# Shaping a nanobody against a polymerase beta nucleotidyltransferase domain

Our target is a bacterial polymerase beta nucleotidyltransferase domain-containing protein.

Target sequence: MASLDKVYKQIEVFARECDAEKVVLFGSRARGDNLPKSDIDIAVAGCRDFGRLSYLIEERLDTLLDVDVVNLDEPLSQQLLDEIARDGVILYEKI

Starting nanobody, numbered sequentially rather than by an antibody scheme: QLQLVESGGGLVQPGGSLRLSCEASGSIDNVLVMAWYRQAPGKQRELVAWIMSSGTINYADSVKGRFTISRDNAKNTVYLQMNSLRPEDTAIYYCAALGPEDGRFPWHWGKGTPVTVSS

Backbone model:
């Protein structure tokens, strides 16, 4: 069973390869009230190659959990922005 | 802590224009979203216009074609140009930023600037 620390590290590596500026974890895992099988919810900002990042997360991530990836560079609903505001935690930030 | 100060509100006749300004106390380069909200008496605060860190701009349907959001990162300032104003645009307008604080991205709010559209 892969730990989530390893999964989050993989996401960081993929984000760097795709030249993303920021990755933000939100939802139940960011709050710490998740169930063991809860989805991983991430939001990505400033990703030049978002299509590739989505592909890597969907196909190459070492986990059986679903990962929901939201592009902060596209129009987002107020509800989603408020969820990120409530729960969001930096997972990766480009130096 | 990021502080936001709005200005430019006032009384204007229907069909008129106003330009709101929002000055941030620090850099807005790391802010995920800069936004304008408004709250009319007896109503919930609603998102009106927002600009993403990428520069992508979005508007509520009620203001499309009449309002224009812009930002000047060098001045840490966001603007809202409001044209063809209507009485239903009467509200307190708030500047908001979804920006980093202690590893989180809470909304940072200004105190608001009132806009009244009336004959």
């Amino acid at each position: 069973m892969a730990s989530l620390d390893k999964v989050y590290k993989q996401i960081e590596v993929f984000a760097r390869e795709c030249d993303a500026e920021k990755v933000v974890l939100f939802g139940s895992r960011a709050r710490g009230d998740n169930l063991p099988k809860s989805d991983i919810d991430i939001a990505v900002a400033g990703c030049r190659d978002f299509g590739r990042l989505s592909y890597l997360i969907e196909e190459r991530l070492d986990t059986l959990l679903d990962v929901d990836v939201v592009n902060l560079d596209e129009p987002l609903s107020q509800q989603l922005l408020d969820e990120i505001a409530r729960d969001g935690v930096i997972l990766y930030e480009k130096i | 802590q990021l502080q936001l100060v709005e200005s430019g509100g006032g009384l204007v006749q229907p069909g008129g224009s106003l330009r709101l300004s929002c000055e941030a106390s620090g850099s807005i380069d790391n802010v995920l979203v800069m936004a304008w909200y408004r709250q009319a008496p007896g109503k919930q605060r609603e998102l009106v216009a927002w600009i993403m860190s990428s520069g992508t701009i979005n508007y509520a349907d009620s203001v499309k074609g009449r309002f224009t959001i812009s930002r000047d990162n060098a001045k840490n300032t966001v603007y809202l140009q409001m044209n063809s104003l209507r009485p239903e645009d009467t509200a307190i307008y708030y500047c908001a930023a979804l920006g980093p604080e202690d590893g989180r991205f809470p909304w940072h709010w200004g105190k608001g600037t009132p806009v009244t559209v009336s004959s």

All the structures and effects on binding here are computed, not measured, and may be mistaken.

## The CDR1 and CDR3 loops

We begin with D29R in the binder's CDR1, and it ranks lower than the starting design. D29 has no steady contact with the target, and the arginine variant cannot be placed reliably, so the contacts offer no explanation. We keep the starting design.

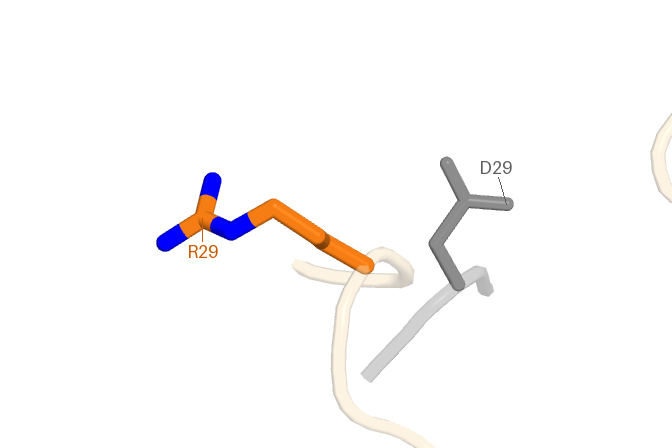
D29R, with no target residue near enough to draw; close-ups show the old side chain in gray, the new in orange and target residues in blue. Dashes in these pictures mark polar contacts in a single prediction; the text counts only contacts that most of the models share.

Over in CDR3, D102G leaves the ranking about where it was. Neither aspartate nor glycine holds a contact with the target, which probably explains the indifference. D102 stays.

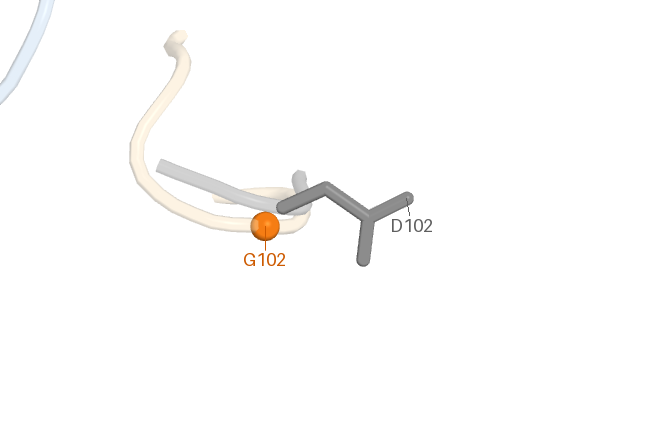
D102G, with no target residue near enough to draw.

## CDR2 and its neighbouring loops

Now take M52T, in CDR2, which ranks higher. Methionine rests against target L72, whereas threonine only grazes target L72 and D73. Nearby, binder S54 goes from packing against target D73 to hydrogen bonding with it. A smaller, polar residue may let the loop settle beside that acidic side chain. This becomes the best design so far.

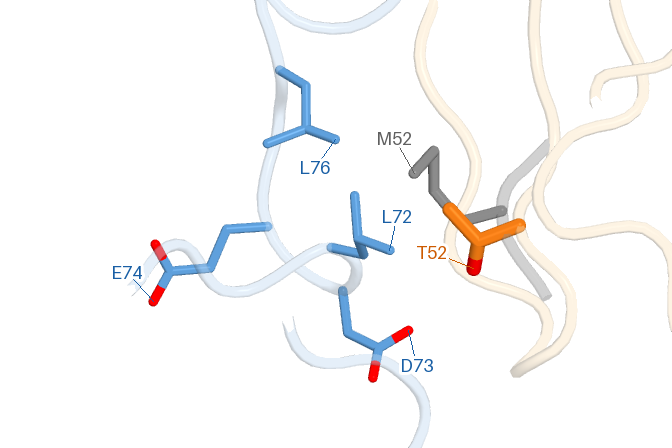
M52T beside target L72, D73, E74 and L76.

On top of that we try D29S, N30S, T56I and F105Y, and the combination ranks lower. S29 brushes target K22, and S30 hydrogen bonds to target E93. I56 lies against target D73 and E74 but, lacking a hydroxyl, loses threonine's bond to the D73 backbone. Y105 gives up packing with target K22 and gains a backbone bond to target G88.

Elsewhere, binder L47 and W107 lose their hydrogen bonds to target Q78 and D82, respectively. The losses may outweigh the gains, though we cannot blame any single replacement. None is kept.

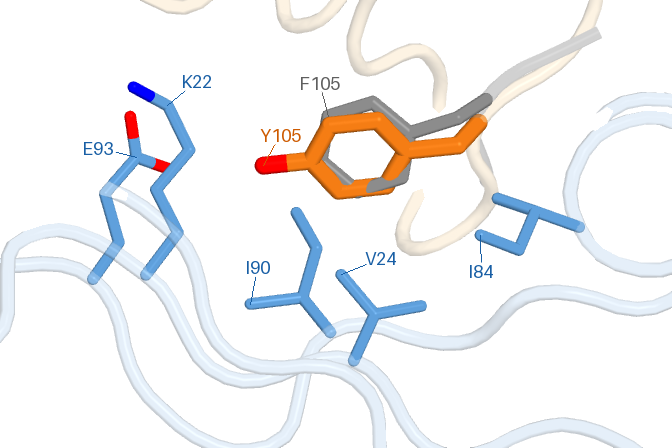
F105Y among target K22, V24, I84, I90 and E93.

The next round combines N30R, V33Y, S54R and F105M, and it ranks higher. R30 forms a salt bridge with target E93, although it also approaches the like charge of target K22. Y33 packs against target L81, which valine hardly reaches. R54 trades serine's hydrogen bond to target D73 for packing, and M105 keeps phenylalanine's contacts with target K22 and I90 but not V24.

Binder W50 also gains packing with target P75, while binder T56 loses its packing with target D73. The credit belongs to the group, and we carry all four replacements forward.

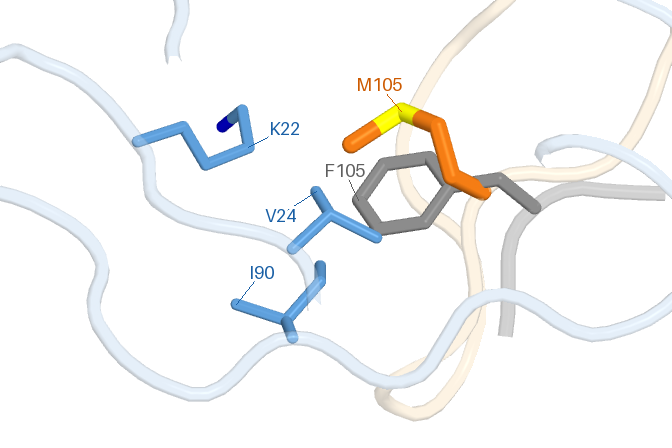
F105M with target K22, V24 and I90.

With R54H, N58R, L98F and G103D, the design ranks far lower. Beforehand, binder R54, N58 and L98 lie against target D73, P75 and A85, respectively, and G103 bonds backbone to backbone with target I90. Afterwards we have no trustworthy model of the complex, so we cannot tell which disturbance matters. We discard the set.

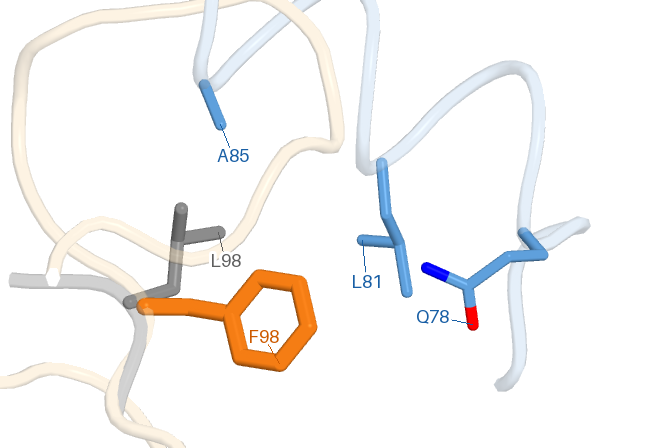
L98F, with the variant laid onto the earlier design's pose, near target Q78, L81 and A85.

Together, L32I, W50I, S53R and G103Q rank lower than the best design so far. I32 adds contact with target L72, R53 makes a salt bridge to target E21 while nearing the positive K22, and Q103 preserves the backbone bond to target I90. But I50 only skims target P75, where tryptophan packs, and packing with target I90 passes from binder M105 to P100. Losing the broad tryptophan ring is one plausible cost. We keep none of these.

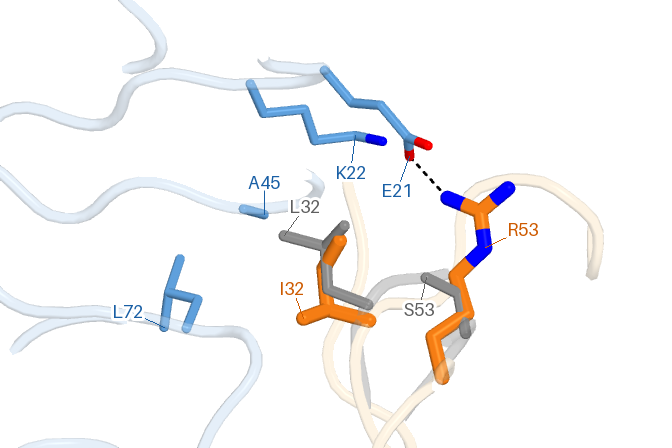
L32I and S53R with target E21, K22, A45 and L72.

## Around the target's strands and helix

Here is M105Y alone, in CDR3: it ranks lower. Tyrosine retains the contacts with target K22 and I90 and adds target V24, all on strands, and binder T52 gains a hydrogen bond to target D73. However, binder W107 loses its packing against L81 on the target's helix. Perhaps the rigid, polar-tipped ring fits at a neighbour's expense. Methionine stays.

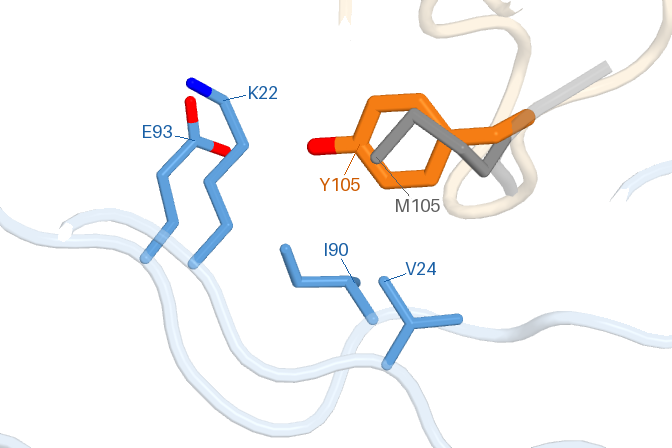
M105Y beside target K22, V24, I90 and E93.

L98F, this time by itself, ranks about level with the best design so far. Leucine touches target A85, and phenylalanine extends that along the helix to L81 and I84. Meanwhile binder M105 loses target I90, so gain and loss may cancel. We retain leucine, and learn that L98F alone does not reproduce its earlier group's steep fall.

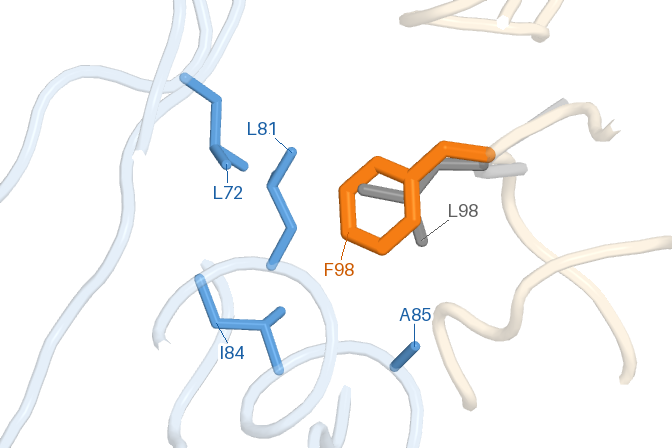
L98F with target L72, L81, I84 and A85.

What about R30G, in CDR1? The ranking hardly moves. Glycine removes the salt bridge to target E93, but also the positive charge beside target K22, which it merely brushes. Attraction and repulsion may roughly balance here. R30 remains.

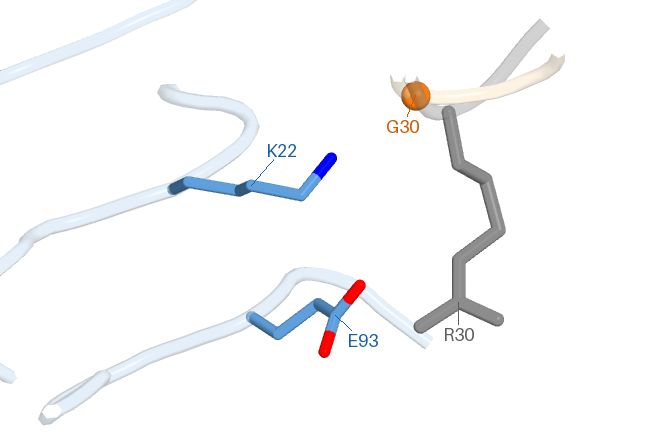
R30G near target K22 and E93.

Next come T56N, G103I, M105W and W107D, which together rank far lower. The variant has no dependable placement, so we can only consider what is at stake. Binder T56 and G103 bond to the target backbone at D73 and I90, M105 lies against target K22 and I90, and W107 covers target L81 and A85 while bonding to D82. Aspartate at 107 would remove that ring and could repel target D82, but this round does not isolate it. All four are dropped.

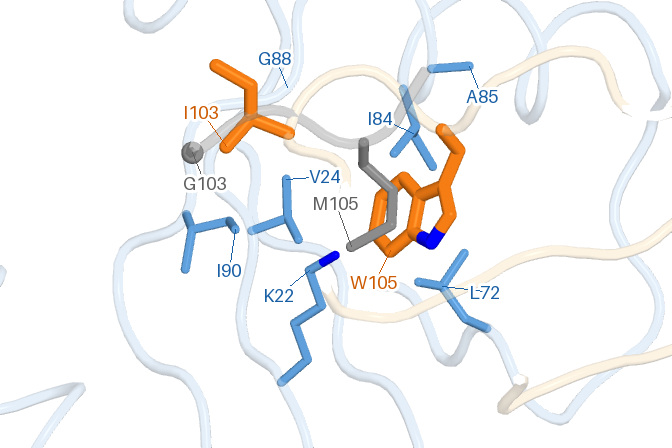
M105W and G103I with target K22, V24, L72, I84, A85, G88 and I90.

The single replacement P106V in CDR3 ranks far lower too. Proline makes only glancing contact with target A85, and with valine the complex cannot be modelled confidently. Because proline restricts the backbone, I infer that it shapes the loop presenting binder M105 and W107. We keep it.

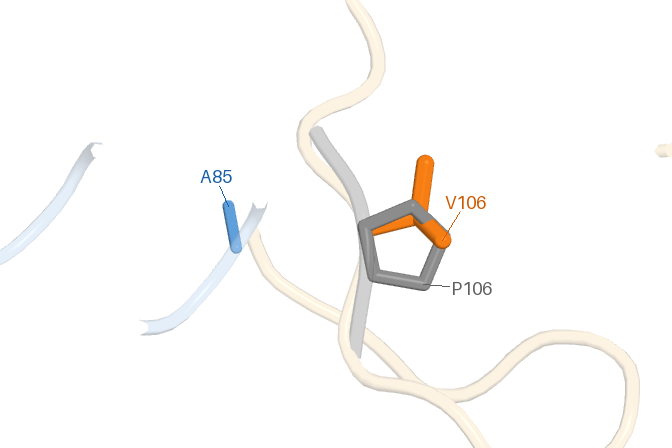
P106V beside target A85.

## The CDR1 and CDR2 surface

Reverting an earlier replacement with Y33V gives much the same rank. Tyrosine's packing against target L81 disappears and valine finds no steady partner, while binder T56 regains packing with target D73. So Y33 seems dispensable in this background, although it stays in the best design so far.

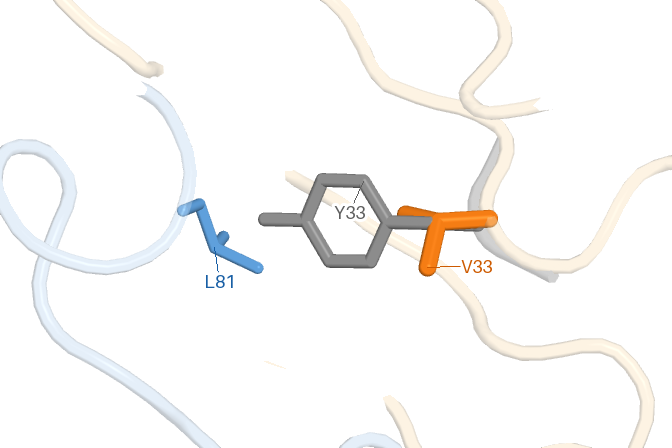
Y33V near target L81.

In CDR2, T52V ranks lower. Threonine here packs against target D73, and valine adds target L72. Binder T56 also gains packing with target D73, but binder W107 loses target L81. Valine is about threonine's size, with a methyl in place of the hydroxyl, which suggests that polarity suits this spot better than extra hydrophobic contact. T52 is retained.

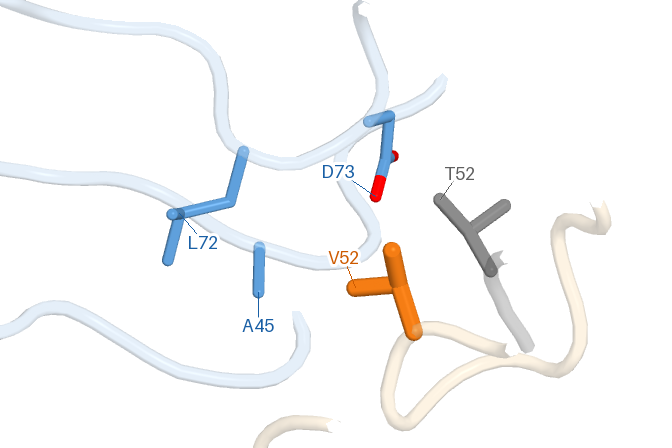
T52V with target A45, L72 and D73.

Enlarging the CDR1 ring with Y33W brings no real change in rank. Tryptophan keeps the contact with target L81, packs against target L72 and hydrogen bonds to its backbone. The contacts do not explain why these additions earn nothing. We stay with tyrosine.

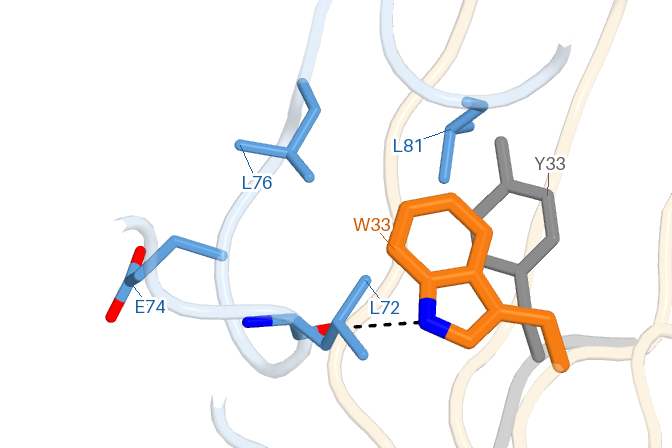
Y33W among target L72, E74, L76 and L81.

Now we revisit D29R on the best design so far, and it ranks higher. Neither residue contacts the target steadily, so direct contacts cannot account for this. Longer-range electrostatics or a shift in CDR1 could contribute, but any such effect must depend on the surrounding sequence, since the same replacement ranks lower in our first round. We carry R29 forward.

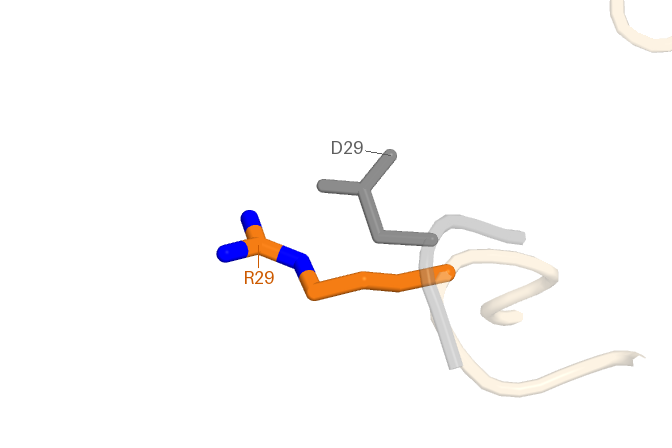
D29R, with no target residue within drawing distance.

Adding R30I, T52S, I57F and P100R gives a design that ranks far lower. I30 loses the salt bridge to target E93, while R100 forms its own and packs against target I90. F57, like isoleucine, only grazes target P75. S52 makes faint contact where threonine, in this background, packs against target D73, E74 and P75.

Binder W50 and T56 gain contacts, but binder Y33 loses target P75 and its bond to the L76 backbone, and binder R45 loses its backbone bond to target Q78. A looser fit along this stretch may contribute, though we cannot separate the four replacements. We set them aside.

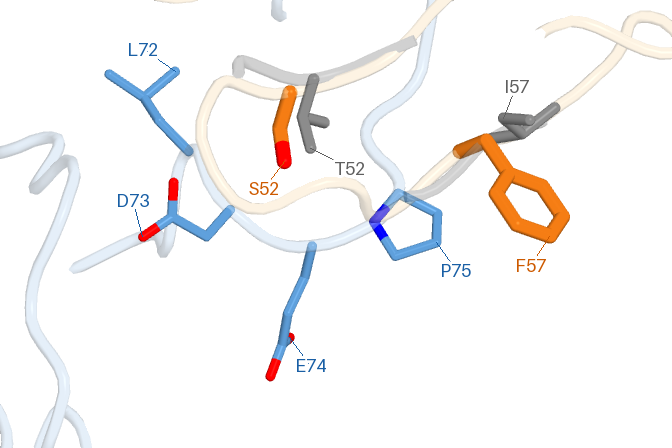
T52S and I57F beside target L72, D73, E74 and P75.

## The whole interface

Our best design overall carries D29R, N30R, V33Y, M52T, S54R and F105M. It ranks far higher than the start, and its interface is predicted with confidence.

Final sequence: QLQLVESGGGLVQPGGSLRLSCEASGSIRRVLYMAWYRQAPGKQRELVAWITSRGTINYADSVKGRFTISRDNAKNTVYLQMNSLRPEDTAIYYCAALGPEDGRMPWHWGKGTPVTVSS

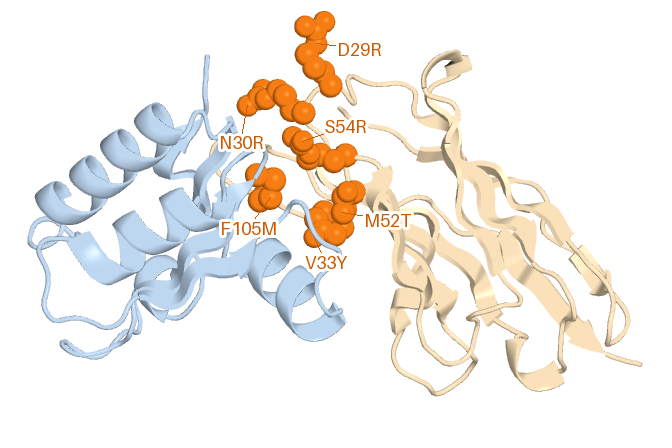
The final complex, with the target pale blue, the binder pale orange and side chains that differ from the start as orange spheres.

So what does this target want? Along its loop from L72 to L76, the predictions favor small, polar threonine at binder position 52 over methionine or valine. Binder W50 and Y33 supply rings that pack there and hydrogen bond to the target backbone, though position 33 tolerates valine or tryptophan in an earlier background.

At the target's helix, the favored design sets W107 against target L81 and A85, with a hydrogen bond to D82, and position 98 accepts hydrophobic leucine or phenylalanine. Binder framework residues Y37, R45 and L47, never varied here, meet target Q78.

At the strands, the predictions favor flexible, nonpolar M105 over tyrosine, with proline at 106 and the backbone of G103 paired to target I90. Binder R30's salt bridge appears optional, and R29 is favored only with the other replacements present.

The predictions argue against disturbing P106 and, less directly, against stripping the rings from W50 or W107. Be wary, too, of extra contacts that come at the expense of W107's modelled hold on the helix.